Designing a minibinder against a Ramlibacter surface-adhesin E family protein

The target is a surface-adhesin E family protein from Ramlibacter: MKKPVLALCCATMSCAAMASWVRVAEDPEAIAYYDPASVEHTAHVATLWELRDFRRAATSASDRVFRSAKSQTQYDCAAERGRVIVQQPFEGQMGEGRALDAPRIDGDWEAIDPGSARAAVLAQVCGK

The starting binder is: MKKKEIKKAKKELEKIFKKFKVSEKERKRIMSLAVQNGDGFAYLFFANVKEFKKFNKELKKLKKKYPGVSLKDLLRALD

Predicted starting complex, target first:
């Protein structure tokens, strides 16, 4: 008679709970973050998610109150330009709380000001 | 020469803010976000994409009219 074999389940440590946001810049109005795990390259273009965490609540022209925003952005590593594709404001800090509408705005490619938060992100995702 | 152009560009920027009913409290923040992250971040402060696109068109006209005046110059002038 064969005895039943007790299956030993190895506990796997989940690394997924680590914060996805890496701080890259700040000013009196906001702290800038990006998500390194979201970065995807196609040719010279990096596409990723960024976060702006406002130090105080902001109000839109339609009286929407928000405390942070997630943005899908692109960087052209060859031309050193950037653009915003999607903007999603959140009522809470750090992309938490109620999410507001996230339209595609498909912004134009723009030159990146030296010393800006964009410049810091460009350096991270383009190997500057 | 550059100080005189910045003063003129600032006056036109303030007219644009008034046209789009941007509160005085948010003007520096909008400009700071535009400088730091691009004009697309101004969307956060408008009712919809259509109003943002109208504002952005006016801002681009201003930048073209005063090519020696950067958004960083304008942000500093709002202080």
């Amino acid at each position: 008679m064969k005895k039943p074999v007790l299956a030993l389940c190895c506990a796997t440590m989940s690394c997924a709970a680590m914060a996805s946001w890496v701080r890259v810049a700040e000013d009196p109005e906001a702290i800038a973050y990006y998500d390194p795990a979201s970065v995807e390259h196609t040719a010279h273009v990096a596409t990723l998610w960024e976060l702006r965490d406002f130090r105080r609540a902001a109000t839109s022209a339609s009286d929407r109150v928000f405390r942070s925003a997630k943005s899908q952005t692109q960087y052209d590593c060859a031309a050193e330009r950037g653009r915003v594709i999607v903007q999603q404001p959140f009522e809470g800090q750090m992309g938490e709380g109620r999410a507001l509408d996230a339209p595609r705005i498909d912004g134009d490619w723009e030159a990146i000001d030296p010393g800006s938060a964009r410049a810091a992100v460009l350096a991270q995702v383009c190997g500057k | 020469m550059k100080k005189k152009e910045i003063k003129k560009a600032k006056k036109e920027l303030e007219k644009i803010f008034k046209k789009f009913k941007v509160s005085e409290k948010e003007r520096k923040r909008i400009m700071s976000l535009a400088v730091q992250n691009g004009d697309g971040f101004a969307y956060l402060f408008f009712a919809n994409v259509k109003e943002f696109k109208k504002f952005n068109k006016e801002l681009k006209k201003l930048k073209k009219k005063y090519p020696g005046v950067s958004l960083k110059d304008l942000l500093r002038a709002l202080d």

All structures and outcomes here are computed by a structural model, so they are plausible but have not been measured.

Round 1 makes the binder replacements Glu26→Asp/Gln36→Leu, under which the interface is predicted to become weaker. The shorter Asp26 only grazes target Thr59. Leu36 finds target Asp27 and Ala30 but gives up glutamine's packing on Ser116 and its backbone hydrogen bond with Arg118, possibly a poor trade. The starting design remains the incumbent, the best so far.

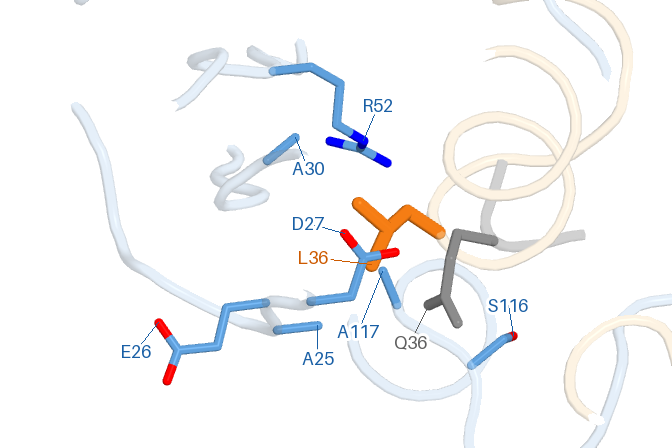
Gln36→Leu near target Asp27, Ala30, Ser116 and Ala117, with the old side chain gray, the new one orange and target residues blue. Throughout, dashed lines are the polar contacts of just the one model drawn; only those that persist from model to model count as bonds in the text.

In round 2, the Ser32→Ala/Phe45→Glu variant loses predicted affinity. Ala32 rests against target Glu29, but where Phe45 lay on target Ala58 and Phe66, glutamate only brushes Ala58 and Thr59. A carboxylate probably suits this nonpolar patch less than a ring does. The incumbent stays.

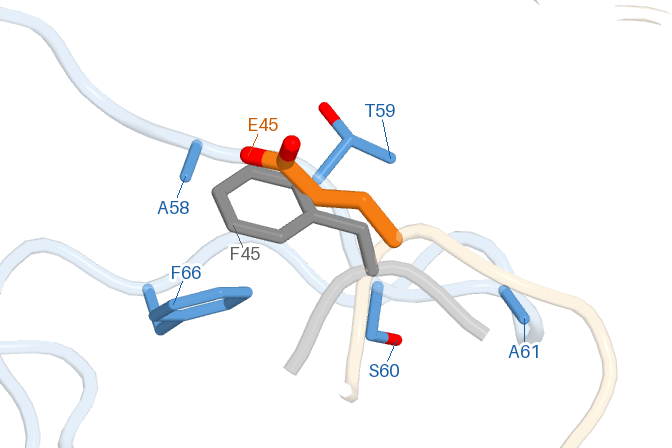
Phe45→Glu beside target Ala58, Thr59 and Phe66.

Round 3, Ser23→Lys/Asn37→Gly, is expected to stabilize the complex. Ser23, in a loop, had no steady partner, whereas lysine reaches target Thr59 and forms a salt bridge with Asp63. Gly37 gives up asparagine's hydrogen bond to target Arg52. The new charge pair may outweigh that loss, or glycine may simply fit better. Both are carried forward.

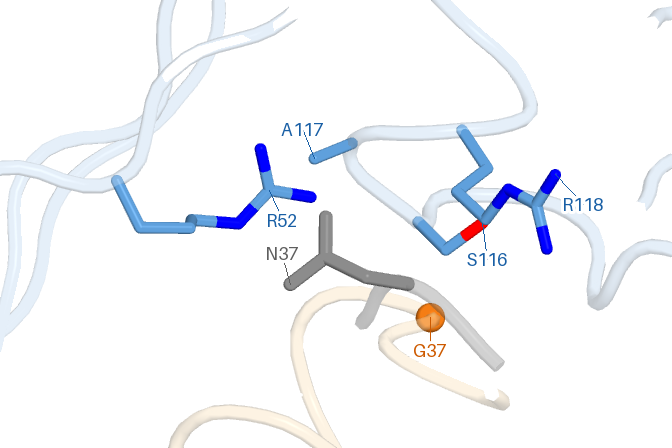
Asn37→Gly beside target Arg52, Ser116 and Arg118.

Round 4 tries Leu44→Pro/Leu75→Tyr, and the modelled interface becomes stronger. Pro44 keeps leucine's contacts with target Ala61, Phe66, Gln87 and Pro89, perhaps while stiffening the backbone. In helix 5, Tyr75 reaches target Glu29, where leucine had no lasting contact. Either could help, and both join the incumbent.

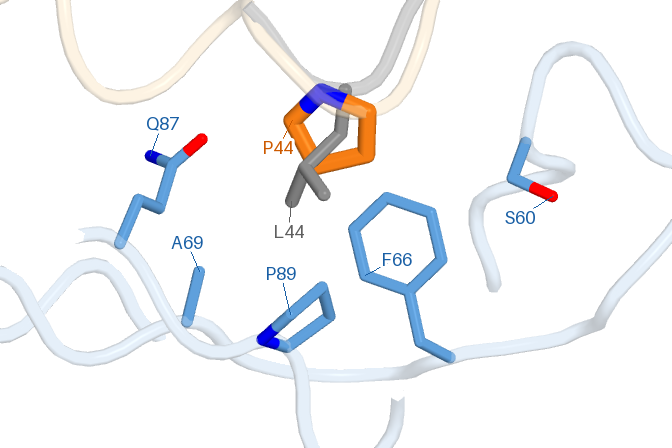
Leu44→Pro among target Phe66, Gln87 and Pro89.

In round 5, the Lys23→Tyr/Phe45→Gln variant loses predicted affinity. Tyr23 hydrogen-bonds to target Asp63 but has no charge for a salt bridge. Gln45 still meets target Phe66 but no longer covers Ala58 and Thr59. Both plausibly loosen the hold on this stretch, and neither is kept.

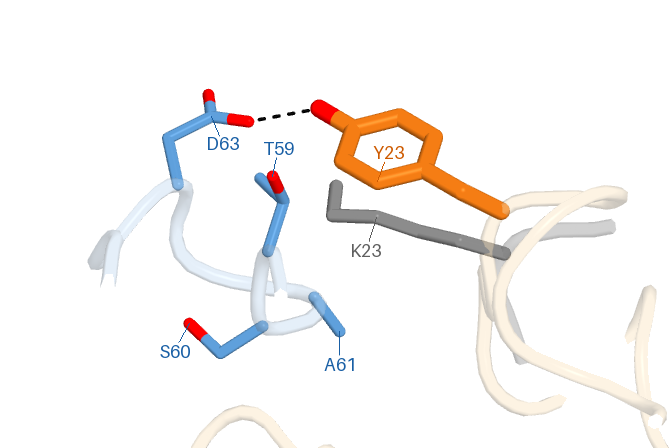
Lys23→Tyr near target Thr59, Ala61 and Asp63.

Round 6, Gly37→Ser/Phe45→Lys, is predicted to destabilize the complex greatly and is dropped. In the incumbent, the Gly37 backbone bonds to target Arg118, and Phe45 covers target Ala58, Thr59 and Phe66. The variant cannot be placed reliably, so there are no new contacts to explain the result.

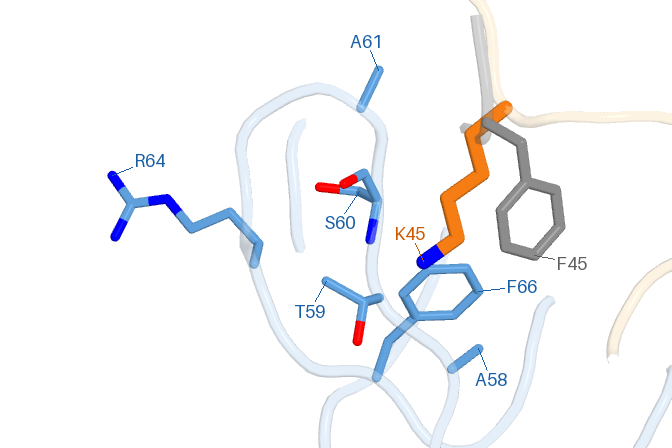
Phe45→Lys, with the variant laid onto the earlier pose, near target Ala58, Thr59 and Phe66.

Round 7 tries Arg29→Asp/Phe46→Tyr, and the modelled interface becomes much weaker. From helix 2, Arg29 lay against target Glu29 and hydrogen-bonded to the backbone of target Arg56 and Ala57. Aspartate loses these contacts and likely repels that glutamate. Tyr46 gains packing on target Asp101 and Pro103, but the pair is discarded.

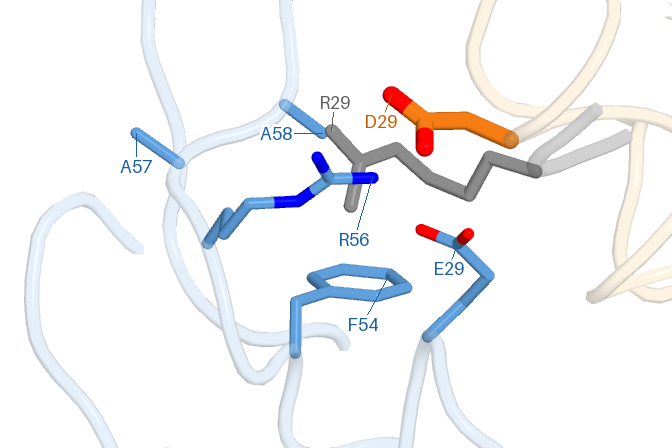
Arg29→Asp facing target Glu29, Arg56 and Ala57.

In round 8, the Gly37→Tyr/Phe41→Trp variant suffers a large loss of predicted affinity. The binder shifts, and neither new residue holds a steady contact. Gone are Gly37's bond to target Arg118 and Phe41's seat on the target strands around Arg52 and Ser71. Added bulk at either position could be responsible. The incumbent stays.

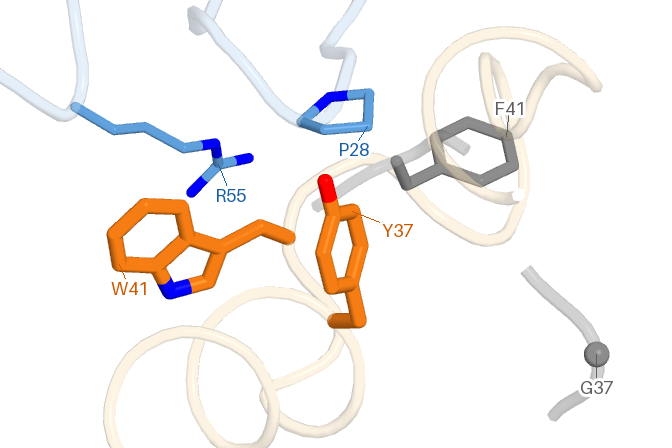
Gly37→Tyr/Phe41→Trp, with the old binder laid onto the new pose, near target Pro28 and Arg55.

Round 9, Asp39→Ile/Tyr43→Met, is expected to stabilize the complex. Both sit in helix 3. Asp39 had no steady partner, while the Ile39 backbone hydrogen-bonds to target Glu110, perhaps because removing a negative charge eases the approach. Met43 keeps tyrosine's packing on target Pro103 and Ile105, though not its backbone bond to Gln87. Both are carried forward.

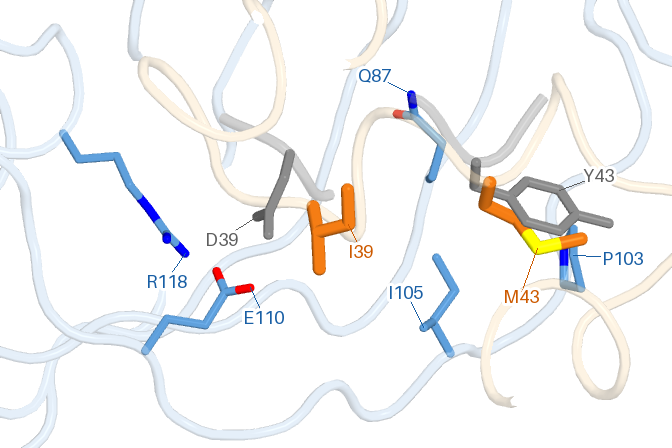
Asp39→Ile/Tyr43→Met with target Gln87, Pro103, Ile105 and Glu110.

Round 10 tries Gly37→Asp/Met43→Lys, and the modelled interface becomes weaker. Asp37 gains a salt bridge with target Arg52, but Lys43 keeps only target Ile105, losing Pro103, and binder Gln36 comes off target Ser116. A new charge pair apparently does not guarantee a gain when nearby packing suffers. Neither is kept.

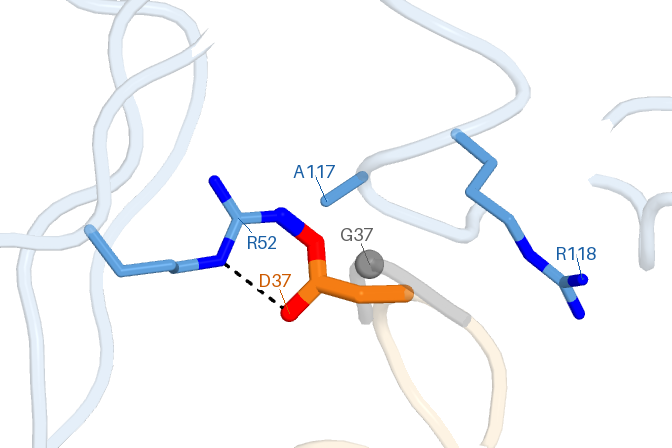
Gly37→Asp beside target Arg52, Ala117 and Arg118.

In round 11, the Ser32→Thr/Phe45→Met variant loses predicted affinity. Thr32 adds target Asp27 to serine's contact with Glu29. Met45 retains target Ala58 and Phe66 and gains a backbone bond with Ala61, but leaves Thr59. This suggests that a flat ring offers something beyond hydrophobicity, although Thr32 may share the blame. The incumbent stays.

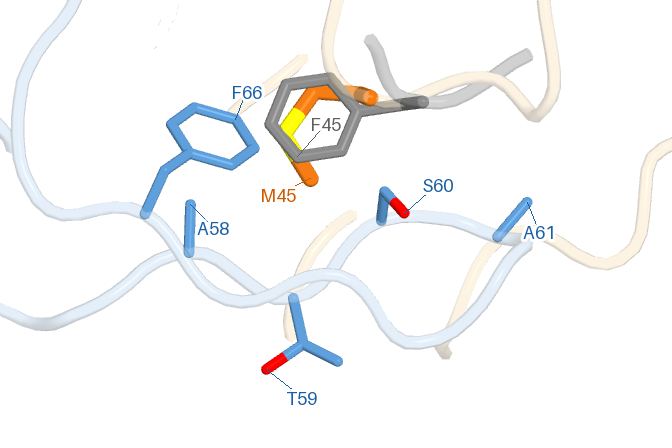
Phe45→Met near target Ala58, Thr59, Ala61 and Phe66.

Round 12, Glu26→Asp/Lys53→Arg, is predicted to destabilize the complex and is dropped. Arg53 bonds to the backbone of target Ile105 just as lysine did. Glu26 lay against target Ala58 and hydrogen-bonded to the Thr59 backbone, and aspartate, a methylene shorter, seems unable to reach that far.

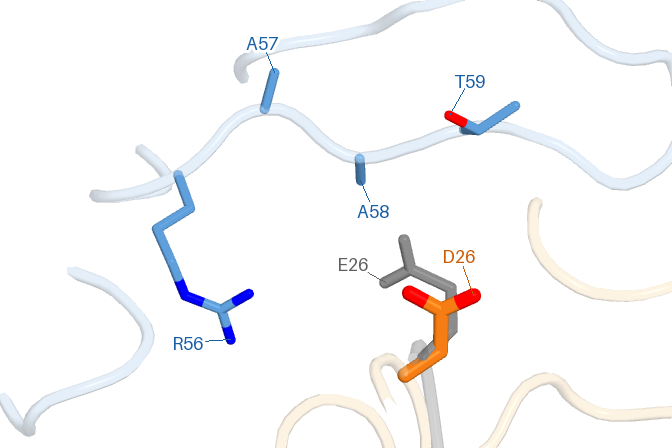
Glu26→Asp beside target Ala58 and Thr59.

Round 13 tries Lys23→Ser/Phe45→Ile, and the modelled interface becomes weaker. Ser23 forfeits lysine's packing and its salt bridge to target Asp63. Ile45 makes a backbone bond with target Ala61, but its branched side chain does not replace the ring on Ala58, Thr59 and Phe66. Both losses probably count, and the incumbent stays.

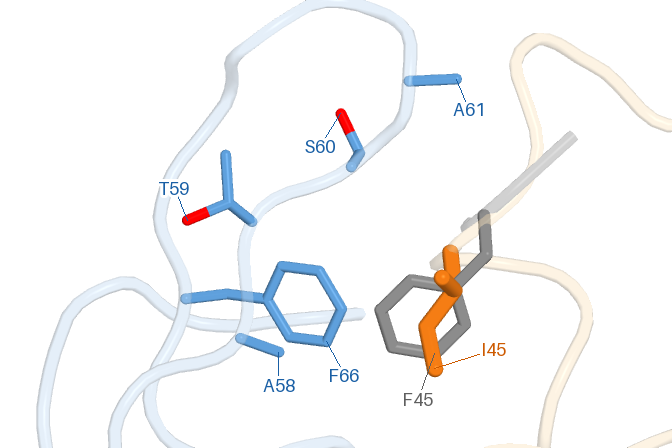
Phe45→Ile near target Ala58, Ala61 and Phe66.

In round 14, the Phe41→Trp/Lys72→Arg variant gains predicted affinity and becomes the incumbent. The larger ring stays on target Arg52 and Ser71, leaves Val84 and Gln87, and spreads over Glu50, Leu51, Ala69 and Lys70. Arg72 forms a salt bridge with target Asp113, which lysine only skimmed. Since tryptophan fits here, Tyr37 looks the likelier culprit in round 8, though the surrounding sequence differs.

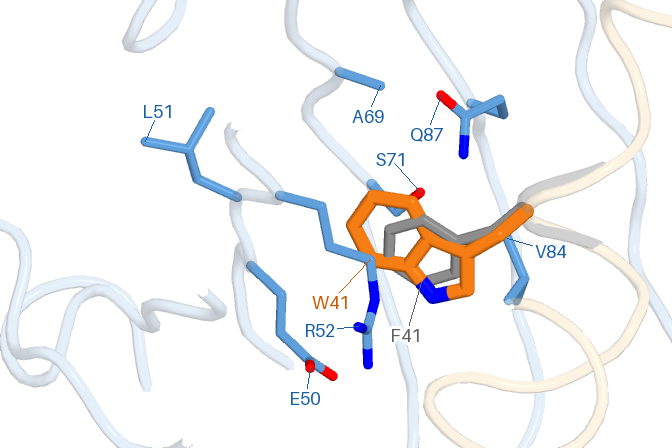
Phe41→Trp over target Glu50, Leu51, Arg52, Ala69 and Ser71.

Round 15, Trp41→Phe/Met43→Tyr, is expected to destabilize the complex. Phe41 returns to target Val84 and Gln87 at the expense of tryptophan's broader footprint, and Tyr43 lacks methionine's contact with target Gln87. Since binder Arg72 remains, Trp41, Met43 or both appear to contribute in their own right. Both stay in the incumbent.

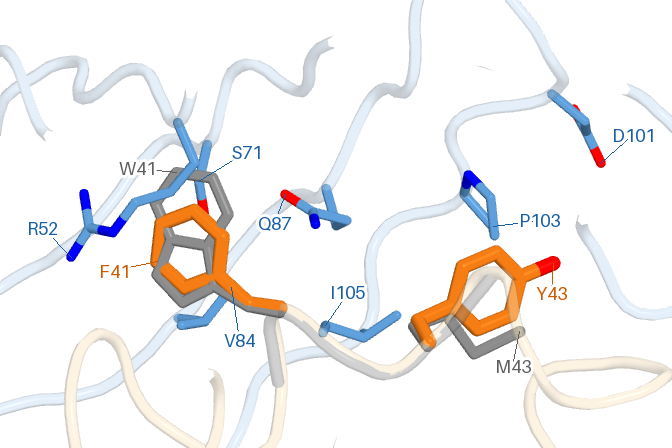
Trp41→Phe/Met43→Tyr with target Arg52, Val84, Gln87, Pro103 and Ile105.

Round 16 tries Phe52→Met/Lys60→Phe, and the modelled interface becomes neither clearly stronger nor weaker. In helix 4, Met52 only grazes target Ile105, where the ring had packed, and Phe60 loses the salt bridge to target Asp108. These contacts may be dispensable, or offset by new ones such as binder Val49 on target Ile105. The incumbent stays.

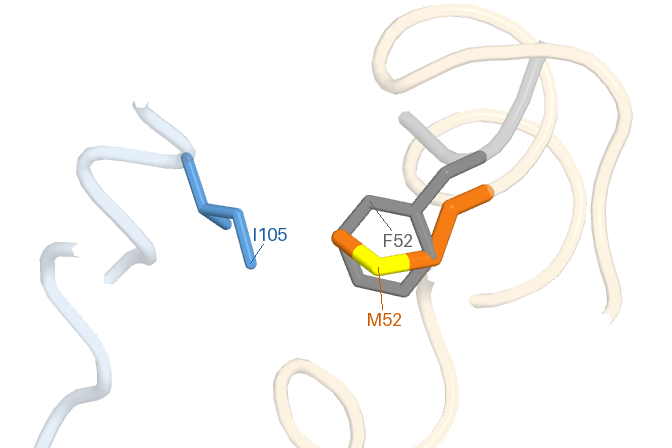
Phe52→Met beside target Ile105.

In round 17, the Met43→Arg/Ala47→Gly variant roughly keeps its predicted affinity. Like methionine, Arg43 lies along target Pro103 and Ile105, and it trades contact with Gln87 for a hydrogen bond to the Asp101 backbone. Binder position 47 hardly reaches target Ala61 either way. Neither replacement is adopted.

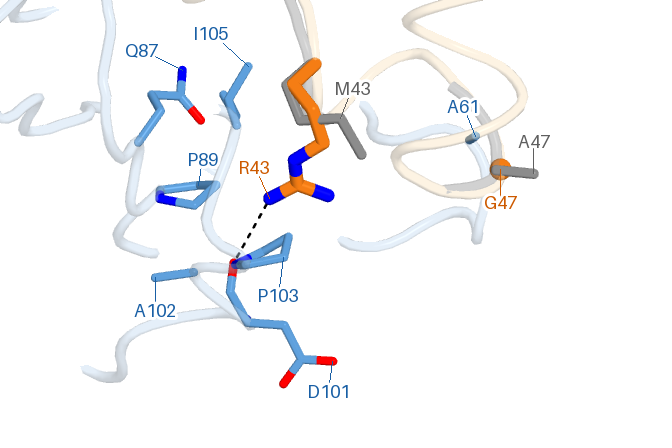
Met43→Arg/Ala47→Gly near target Ala61, Asp101, Pro103 and Ile105.

The best design is the incumbent from round 14, which combines the replacements of rounds 3, 4, 9 and 14. Its interface is modelled with confidence, and it is predicted to bind far better than the start: MKKKEIKKAKKELEKIFKKFKVKEKERKRIMSLAVQGGIGWAMPFFANVKEFKKFNKELKKLKKKYPGVSLRDLYRALD

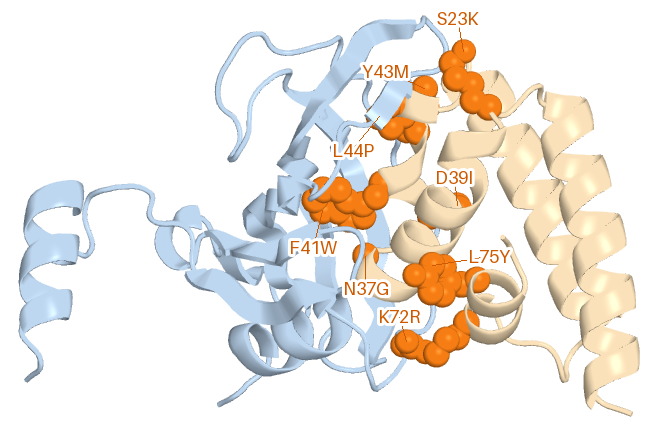
The whole final complex, with the target pale blue, the binder pale orange and side chains that differ from the start as orange spheres.

Replacements always came in pairs, so preferences at single positions are inferences. The predictions favor a largely nonpolar center on binder helix 3: a broad aromatic at 41 over the target strands around Arg52, proline at 44 against target Phe66 and Pro89, and phenylalanine at 45 across target Ala58, Thr59 and Phe66. Position 43 suits a long side chain, methionine or arginine, that covers both target Pro103 and Ile105, and position 39 seems to prefer an uncharged residue near target Glu110.

Around that center, they favor long polar side chains on the binder: Lys23, Arg29 and Arg72 opposite target Asp63, Glu29 and Asp113, respectively, with Glu26 and Gln36 reaching the target backbone. Glycine fares best at binder position 37, while 52 and 60 look more forgiving. The predictions argue against replacing Phe45, adding a side chain at 37, shortening Glu26, removing the charge at 23 or putting an acid at 29.